Minibinder substitutions against a putative anti-sigma regulatory kinase

The binder covered a helical surface, mixing charged and hydrophobic side chains, and an adjoining loop on a putative anti-sigma regulatory factor, a serine/threonine protein kinase from Methanomicrobiaceae. All structures and binding outcomes were computed, and none came from an assay.

Target sequence: MEEVTIDAAISSLPGALSSVTEILGRLGVPEKTVRELELAVDEAVTNIMLHGYTSLEGLIRLSCQRDGDMVRIRIEDEAPPFDPTEVPEPDLGGDADERPIGGLGIHFIRKMTDEIRYERTEGRNILILGKRIKTSDGR

Starting binder, 93 residues: DKERRRFYIVRLLRIAERLIKLAAEESGSPSDSDKRKLMKYIIELASSDSSDSDRYIRERIKEFQNLGSGVDSPYAELFILLLEEIFKALRQQ

In silico complex, binder last:
């Protein structure tokens, strides 16, 4: 199992995303699914960097697993507890200027994944993003 | 602070570029390539340390929007929301 560990510095994110996409490629994940998961990971890790570690330094650990047609990415951090799945869906029918900045992150993650799970254990936040690989309809 | 806001804007622009790329793979439209090139230019502009770049970025995004639809329907609404978020972040000063 390959794991990517980065500092919670925003400048470390592009390298982490490249490492994740390379791991997913080696797991045989289709390119479209890799890019969708990359976007979801980007949003999830950005939230940790901007909201979780704003006054603290820390590490973020990412790991990828594939079990048949299900791909799961595990994201661990040691920031204060924050469950992104409890953030309300934004009011997309309302005036955009009335929405707070940053309220769309979980919406993007949900659109790019099939499952999101959050756990808090032993001083760590653990976010699991899952996506089922869909076969191309070539017929 | 201003550096974090700018980095946030750059990240949103990179997500927008990824959505364009995903949409281009679904459609195969040549105009999606031109939109990707313009978005990459906007990302480079936003990454510069120019003190007046926020206005230029905003104007380039408006020009990008005027190129018309090119994002696949599964991603079109996400793309619009993303651009709205970028404009909000550019106005926060």

Binder helix 1 ran along target Arg35, Leu39, Asp42 and Thr46, while helix 4 met target Phe108, Met112 and the loop around Ile101. Each mutant was made from, and compared with, the best design so far, called the parent.

1. The Arg4Thr+Lys21Tyr mutant underperformed the parent in predicted binding. In helix 1, Arg4 had made no steady contact, and Lys21 had rested against target Arg35 despite their like charges. The mutant could not be placed reliably on the target, so the cause remained unclear.

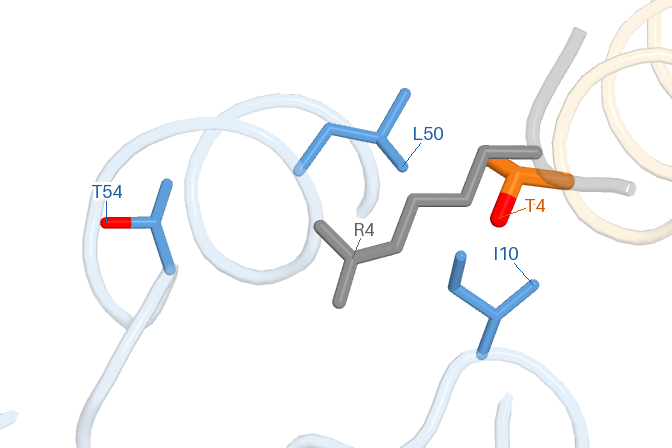
Arg4Thr near target Ile10, Leu50 and Thr54, with the old side chain gray, the new one orange and target residues blue. Here and below, any dashes link polar atoms that lie close in one sampled model; the description keeps to bonds found in a majority of the models.

2. Versus the parent, Leu78Tyr+Leu81Ile was probably the weaker binder. In helix 4, Leu78 had packed against target Phe108 and Lys111, and Leu81 against target Leu92. A rigid ring or a branch near the backbone may have fitted poorly, but the mutant's position was too uncertain to tell.

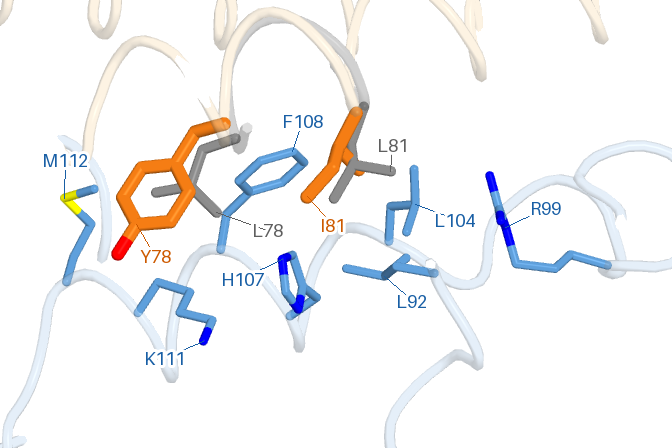
Leu78Tyr+Leu81Ile with target Leu92, Phe108 and Lys111.

3. Arg11His, in helix 1, enhanced predicted binding and was carried forward. Arginine had formed a salt bridge with target Asp42 and hydrogen bonds to its backbone and to Thr46. Histidine packed against Asp42, Glu43 and Thr46 and hydrogen-bonded to the latter two. Binder Ile15, Arg18 and Leu22 also gained packing, suggesting that the compact polar ring let the helix settle closer.

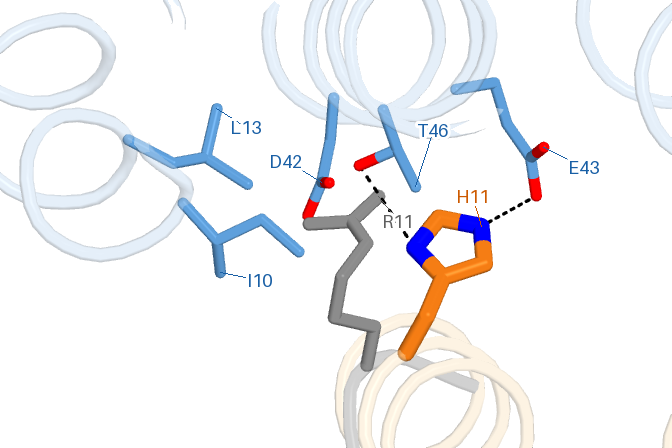
Arg11His with target Asp42, Glu43 and Thr46.

4. Arg14Asp appeared to impair binding in the model. In the new parent, Arg14 of helix 1 formed a salt bridge with target Asp42 and a hydrogen bond with Thr46. Aspartate held no steady contact, and neighboring contacts with target Glu38, Leu39 and Glu43 were lost. A short acid was presumably a poor partner for this acidic patch.

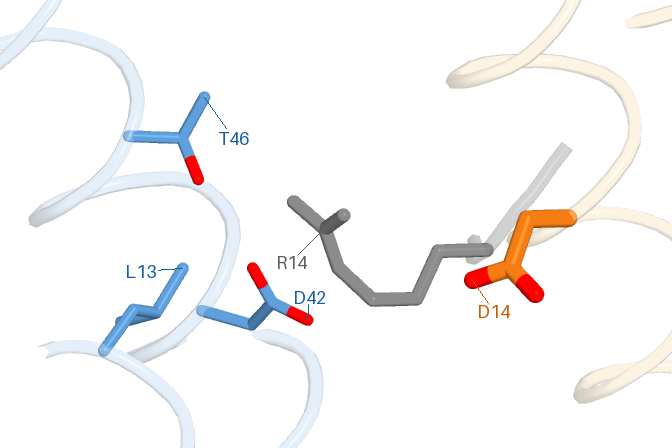
Arg14Asp with target Leu13, Asp42 and Thr46.

5. The computed verdict on Leu19Glu was reduced binding. Leu19, in helix 1, had packed against target Leu39, whereas the mutant had no dependable binding position. Placing a charge against this hydrophobic side chain was probably costly.

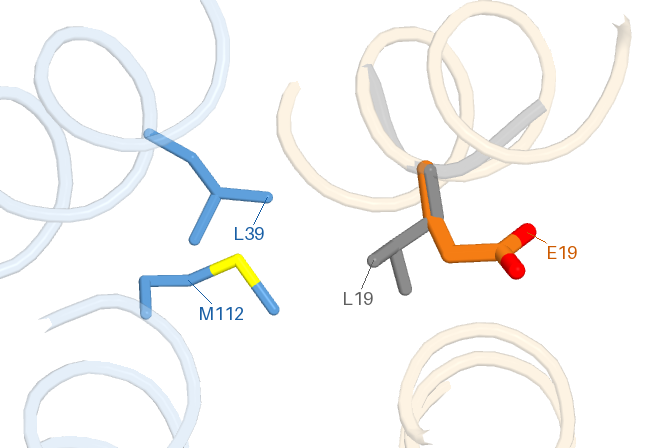
Leu19Glu with target Leu39 and Met112.

6. The Glu85Thr+Gln92Asn mutant was predicted to bind less well than the parent. Both helix 4 residues had touched target Ile101, and Glu85 had also packed against Leu104 and hydrogen-bonded to the Gly102 backbone. Thr85 kept only Leu104, and Asn92 had no steady partner. Both replacements seemed too short to reach the loop.

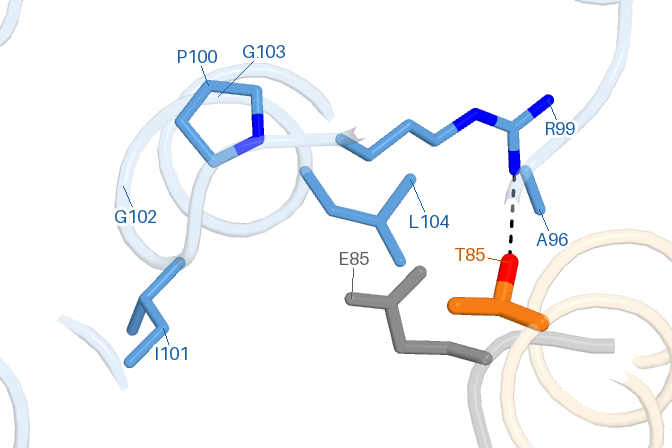
Glu85Thr with target Ile101, Gly102 and Leu104.

7. Against the parent, Ile15Phe+Arg18Met was probably the weaker binder. In helix 1, Phe15 kept target Leu39 and Phe108 but lost isoleucine's contacts with Asp42 and Glu43. Met18 packed against target Arg35 and Leu39, giving up the salt bridges to Glu38 and Asp42. Binder Leu22 also lost packing. Either substitution could have been responsible.

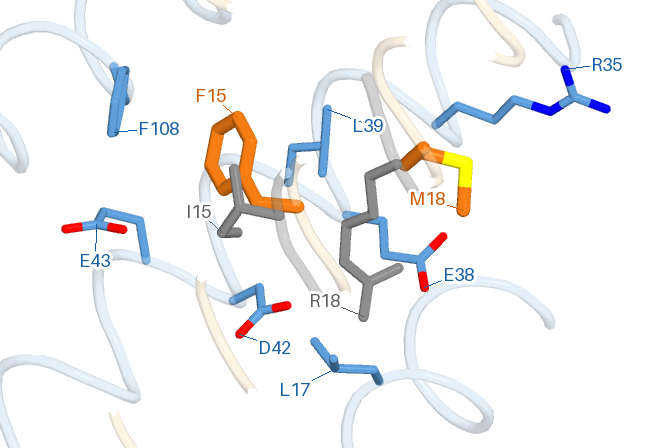
Ile15Phe+Arg18Met with target Arg35, Glu38, Leu39, Asp42 and Phe108.

8. Glu85Thr alone impaired predicted binding. Threonine again kept target Leu104 but lost Ile101 and the hydrogen bond to the Gly102 backbone. The substitution was therefore unfavorable even with Gln92 intact, perhaps because a short, neutral side chain offered the loop no polar anchor.

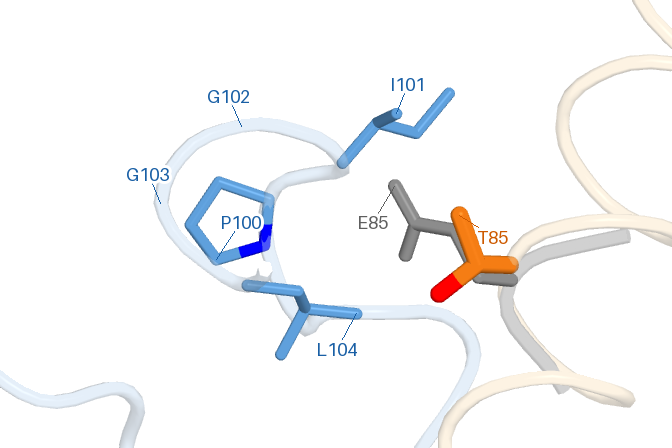
Glu85Thr with target residues Pro100 through Leu104.

9. Arg14Leu appeared to weaken modelled binding, and the mutant's placement was uncertain. Leucine could supply neither the salt bridge to target Asp42 nor the hydrogen bond to Thr46. Together with Arg14Asp, this suggested that arginine's positive charge and reach were useful here.

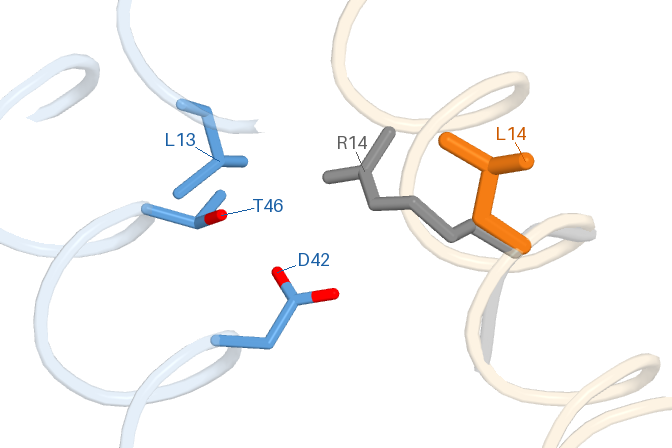
Arg14Leu with target Leu13, Asp42 and Thr46.

10. The computed verdict on Ile15Leu+Arg18Ile was improved binding, and this mutant became the parent. Leu15 retained target Leu39, Asp42 and Phe108 but not Glu43. Ile18 gave up arginine's salt bridges and packed against target Arg35, Glu38 and Leu39. Elsewhere, binder Arg58 gained a salt bridge to target Asp97, while binder Glu25 lost one to Arg35. Better packing around Leu39 may have outweighed the lost charge pairs, although neither substitution was tested alone.

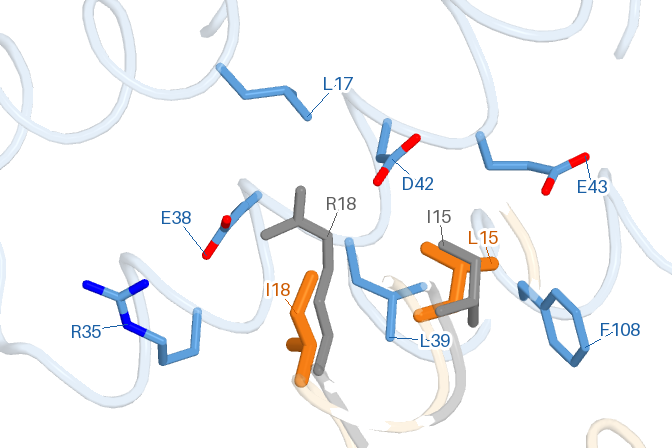
Ile15Leu+Arg18Ile with target Arg35, Glu38, Leu39, Asp42 and Phe108.

11. The Leu15Ser mutant paralleled the parent in predicted binding and was not retained. Leucine had packed against target Leu39, Asp42 and Phe108, whereas serine only grazed Leu39, Asp42 and Glu43. Binder Leu81 gained contact with Phe108, which may have compensated. A large side chain did not seem essential at position 15.

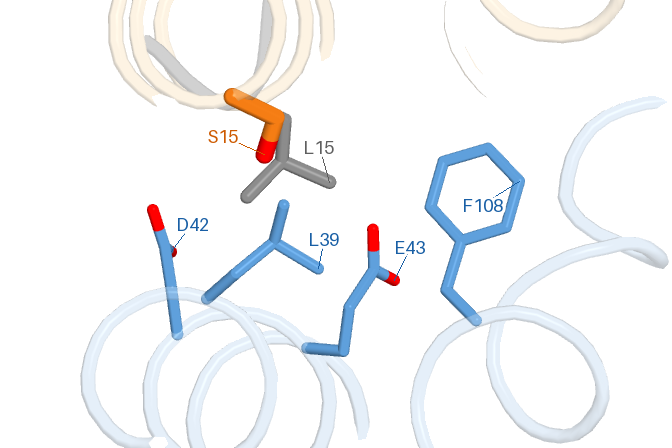
Leu15Ser with target Leu39, Asp42, Glu43 and Phe108.

12. Versus the parent, Leu19Lys+Ala89Val was probably a far weaker binder, and no reliable complex emerged. Leu19 had packed against target Leu39, while Ala89 in helix 4 had only brushed target Ile101. A charge at position 19 was again suspect, but a contribution from valine could not be excluded.

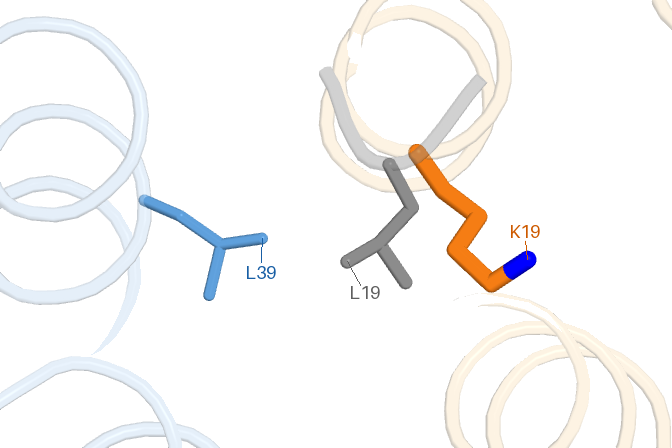
Leu19Lys with target Leu39.

13. Glu84Leu, in helix 4, lowered predicted binding. Leucine preserved the packing against target Ala96 but could not keep the salt bridge to Arg99. This part of the loop seemed to prefer a complementary charge to added hydrophobicity.

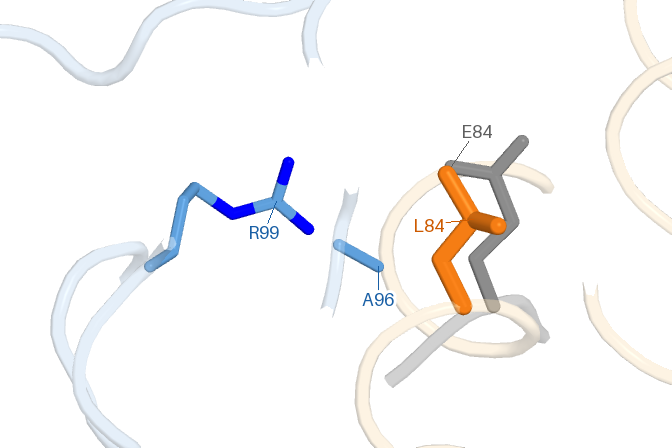
Glu84Leu with target Ala96 and Arg99.

14. Leu19Lys+Glu85Asp appeared to impair binding greatly in the model. The parent's contacts from Leu19 to target Leu39, and from Glu85 to target Ile101, Gly102 and Leu104, gave way to an uncertain arrangement. Both large losses shared Leu19Lys, which pointed to lysine without isolating it.

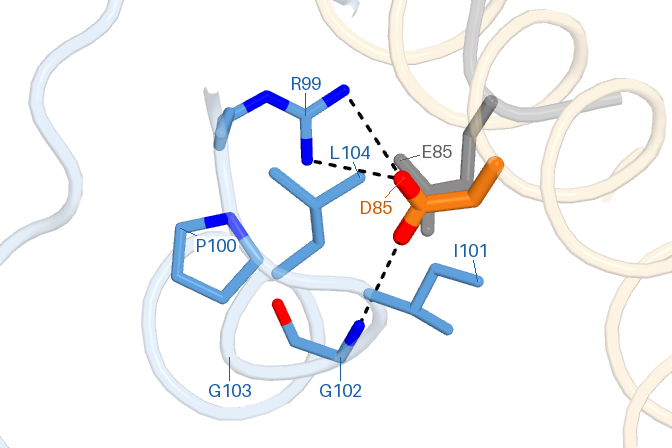
Glu85Asp with target residues Arg99 through Leu104.

15. The computed verdict on Glu3Trp+Glu85Asp was essentially unchanged binding, and the parent was kept. Trp3, in helix 1, touched target Ile10 as glutamate had. Asp85 lost glutamate's contacts with target Ile101, Gly102 and Leu104 but formed a salt bridge with Arg99, an option threonine lacked. Tolerance of aspartate here further implicated Leu19Lys in the preceding mutant, although Trp3 could have masked a cost.

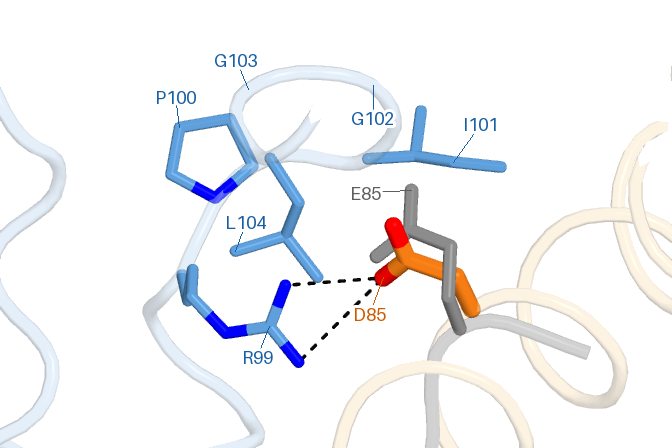
Glu85Asp with target Arg99, Ile101, Gly102 and Leu104.

16. The Pro74Ile+Leu78Met mutant outperformed the parent in predicted binding and was adopted. In helix 4, Pro74 had made no steady contact, whereas Ile74 packed against target Lys111. Met78 kept leucine's contacts with target Phe108 and Lys111 and added Leu39 and Met112, and binder Leu81 gained Phe108. Flexible methionine may have fitted this hydrophobic patch better than leucine or the earlier tyrosine, but credit could not be divided between the two substitutions.

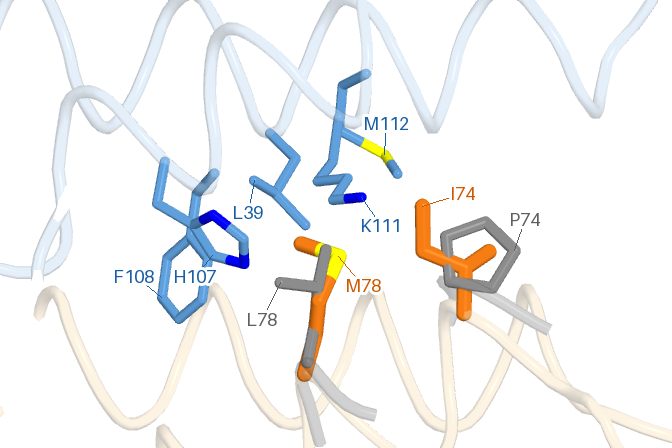
Pro74Ile+Leu78Met with target Leu39, Phe108, Lys111 and Met112.

The best design overall carried Arg11His+Ile15Leu+Arg18Ile+Pro74Ile+Leu78Met. It was predicted to bind far better than the starting design, with a confidently modelled interface.

Final sequence: DKERRRFYIVHLLRLAEILIKLAAEESGSPSDSDKRKLMKYIIELASSDSSDSDRYIRERIKEFQNLGSGVDSIYAEMFILLLEEIFKALRQQ

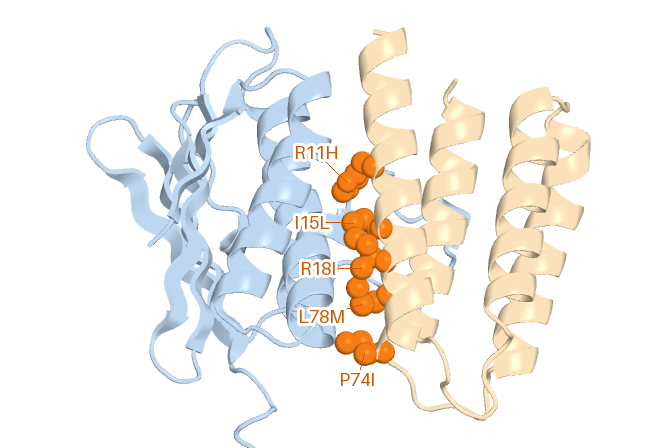
The final complex, with the target pale blue, the binder pale orange and side chains differing from the start as orange spheres.

The predictions favored hydrophobic coverage of target Leu39, Phe108 and Met112 and of the neighboring side chains. Binder Leu19 supplied part of it, along with Ile18 and the Ile74 and Met78 pair, while position 15 tolerated either leucine or serine. At target Asp42, Glu43 and Thr46, they favored a compact hydrogen-bonding histidine at binder position 11 and a positively charged arginine at 14. Along the target loop from Arg99 to Gly102, they favored acidic residues at binder positions 84 and 85.

The changes to avoid, on these predictions, were a charge at position 19, an acid or leucine at 14, and neutral replacements at 84 or 85. Aromatic residues at 15, 21 and 78 also appeared in mutants predicted to bind less well, but only alongside a second substitution.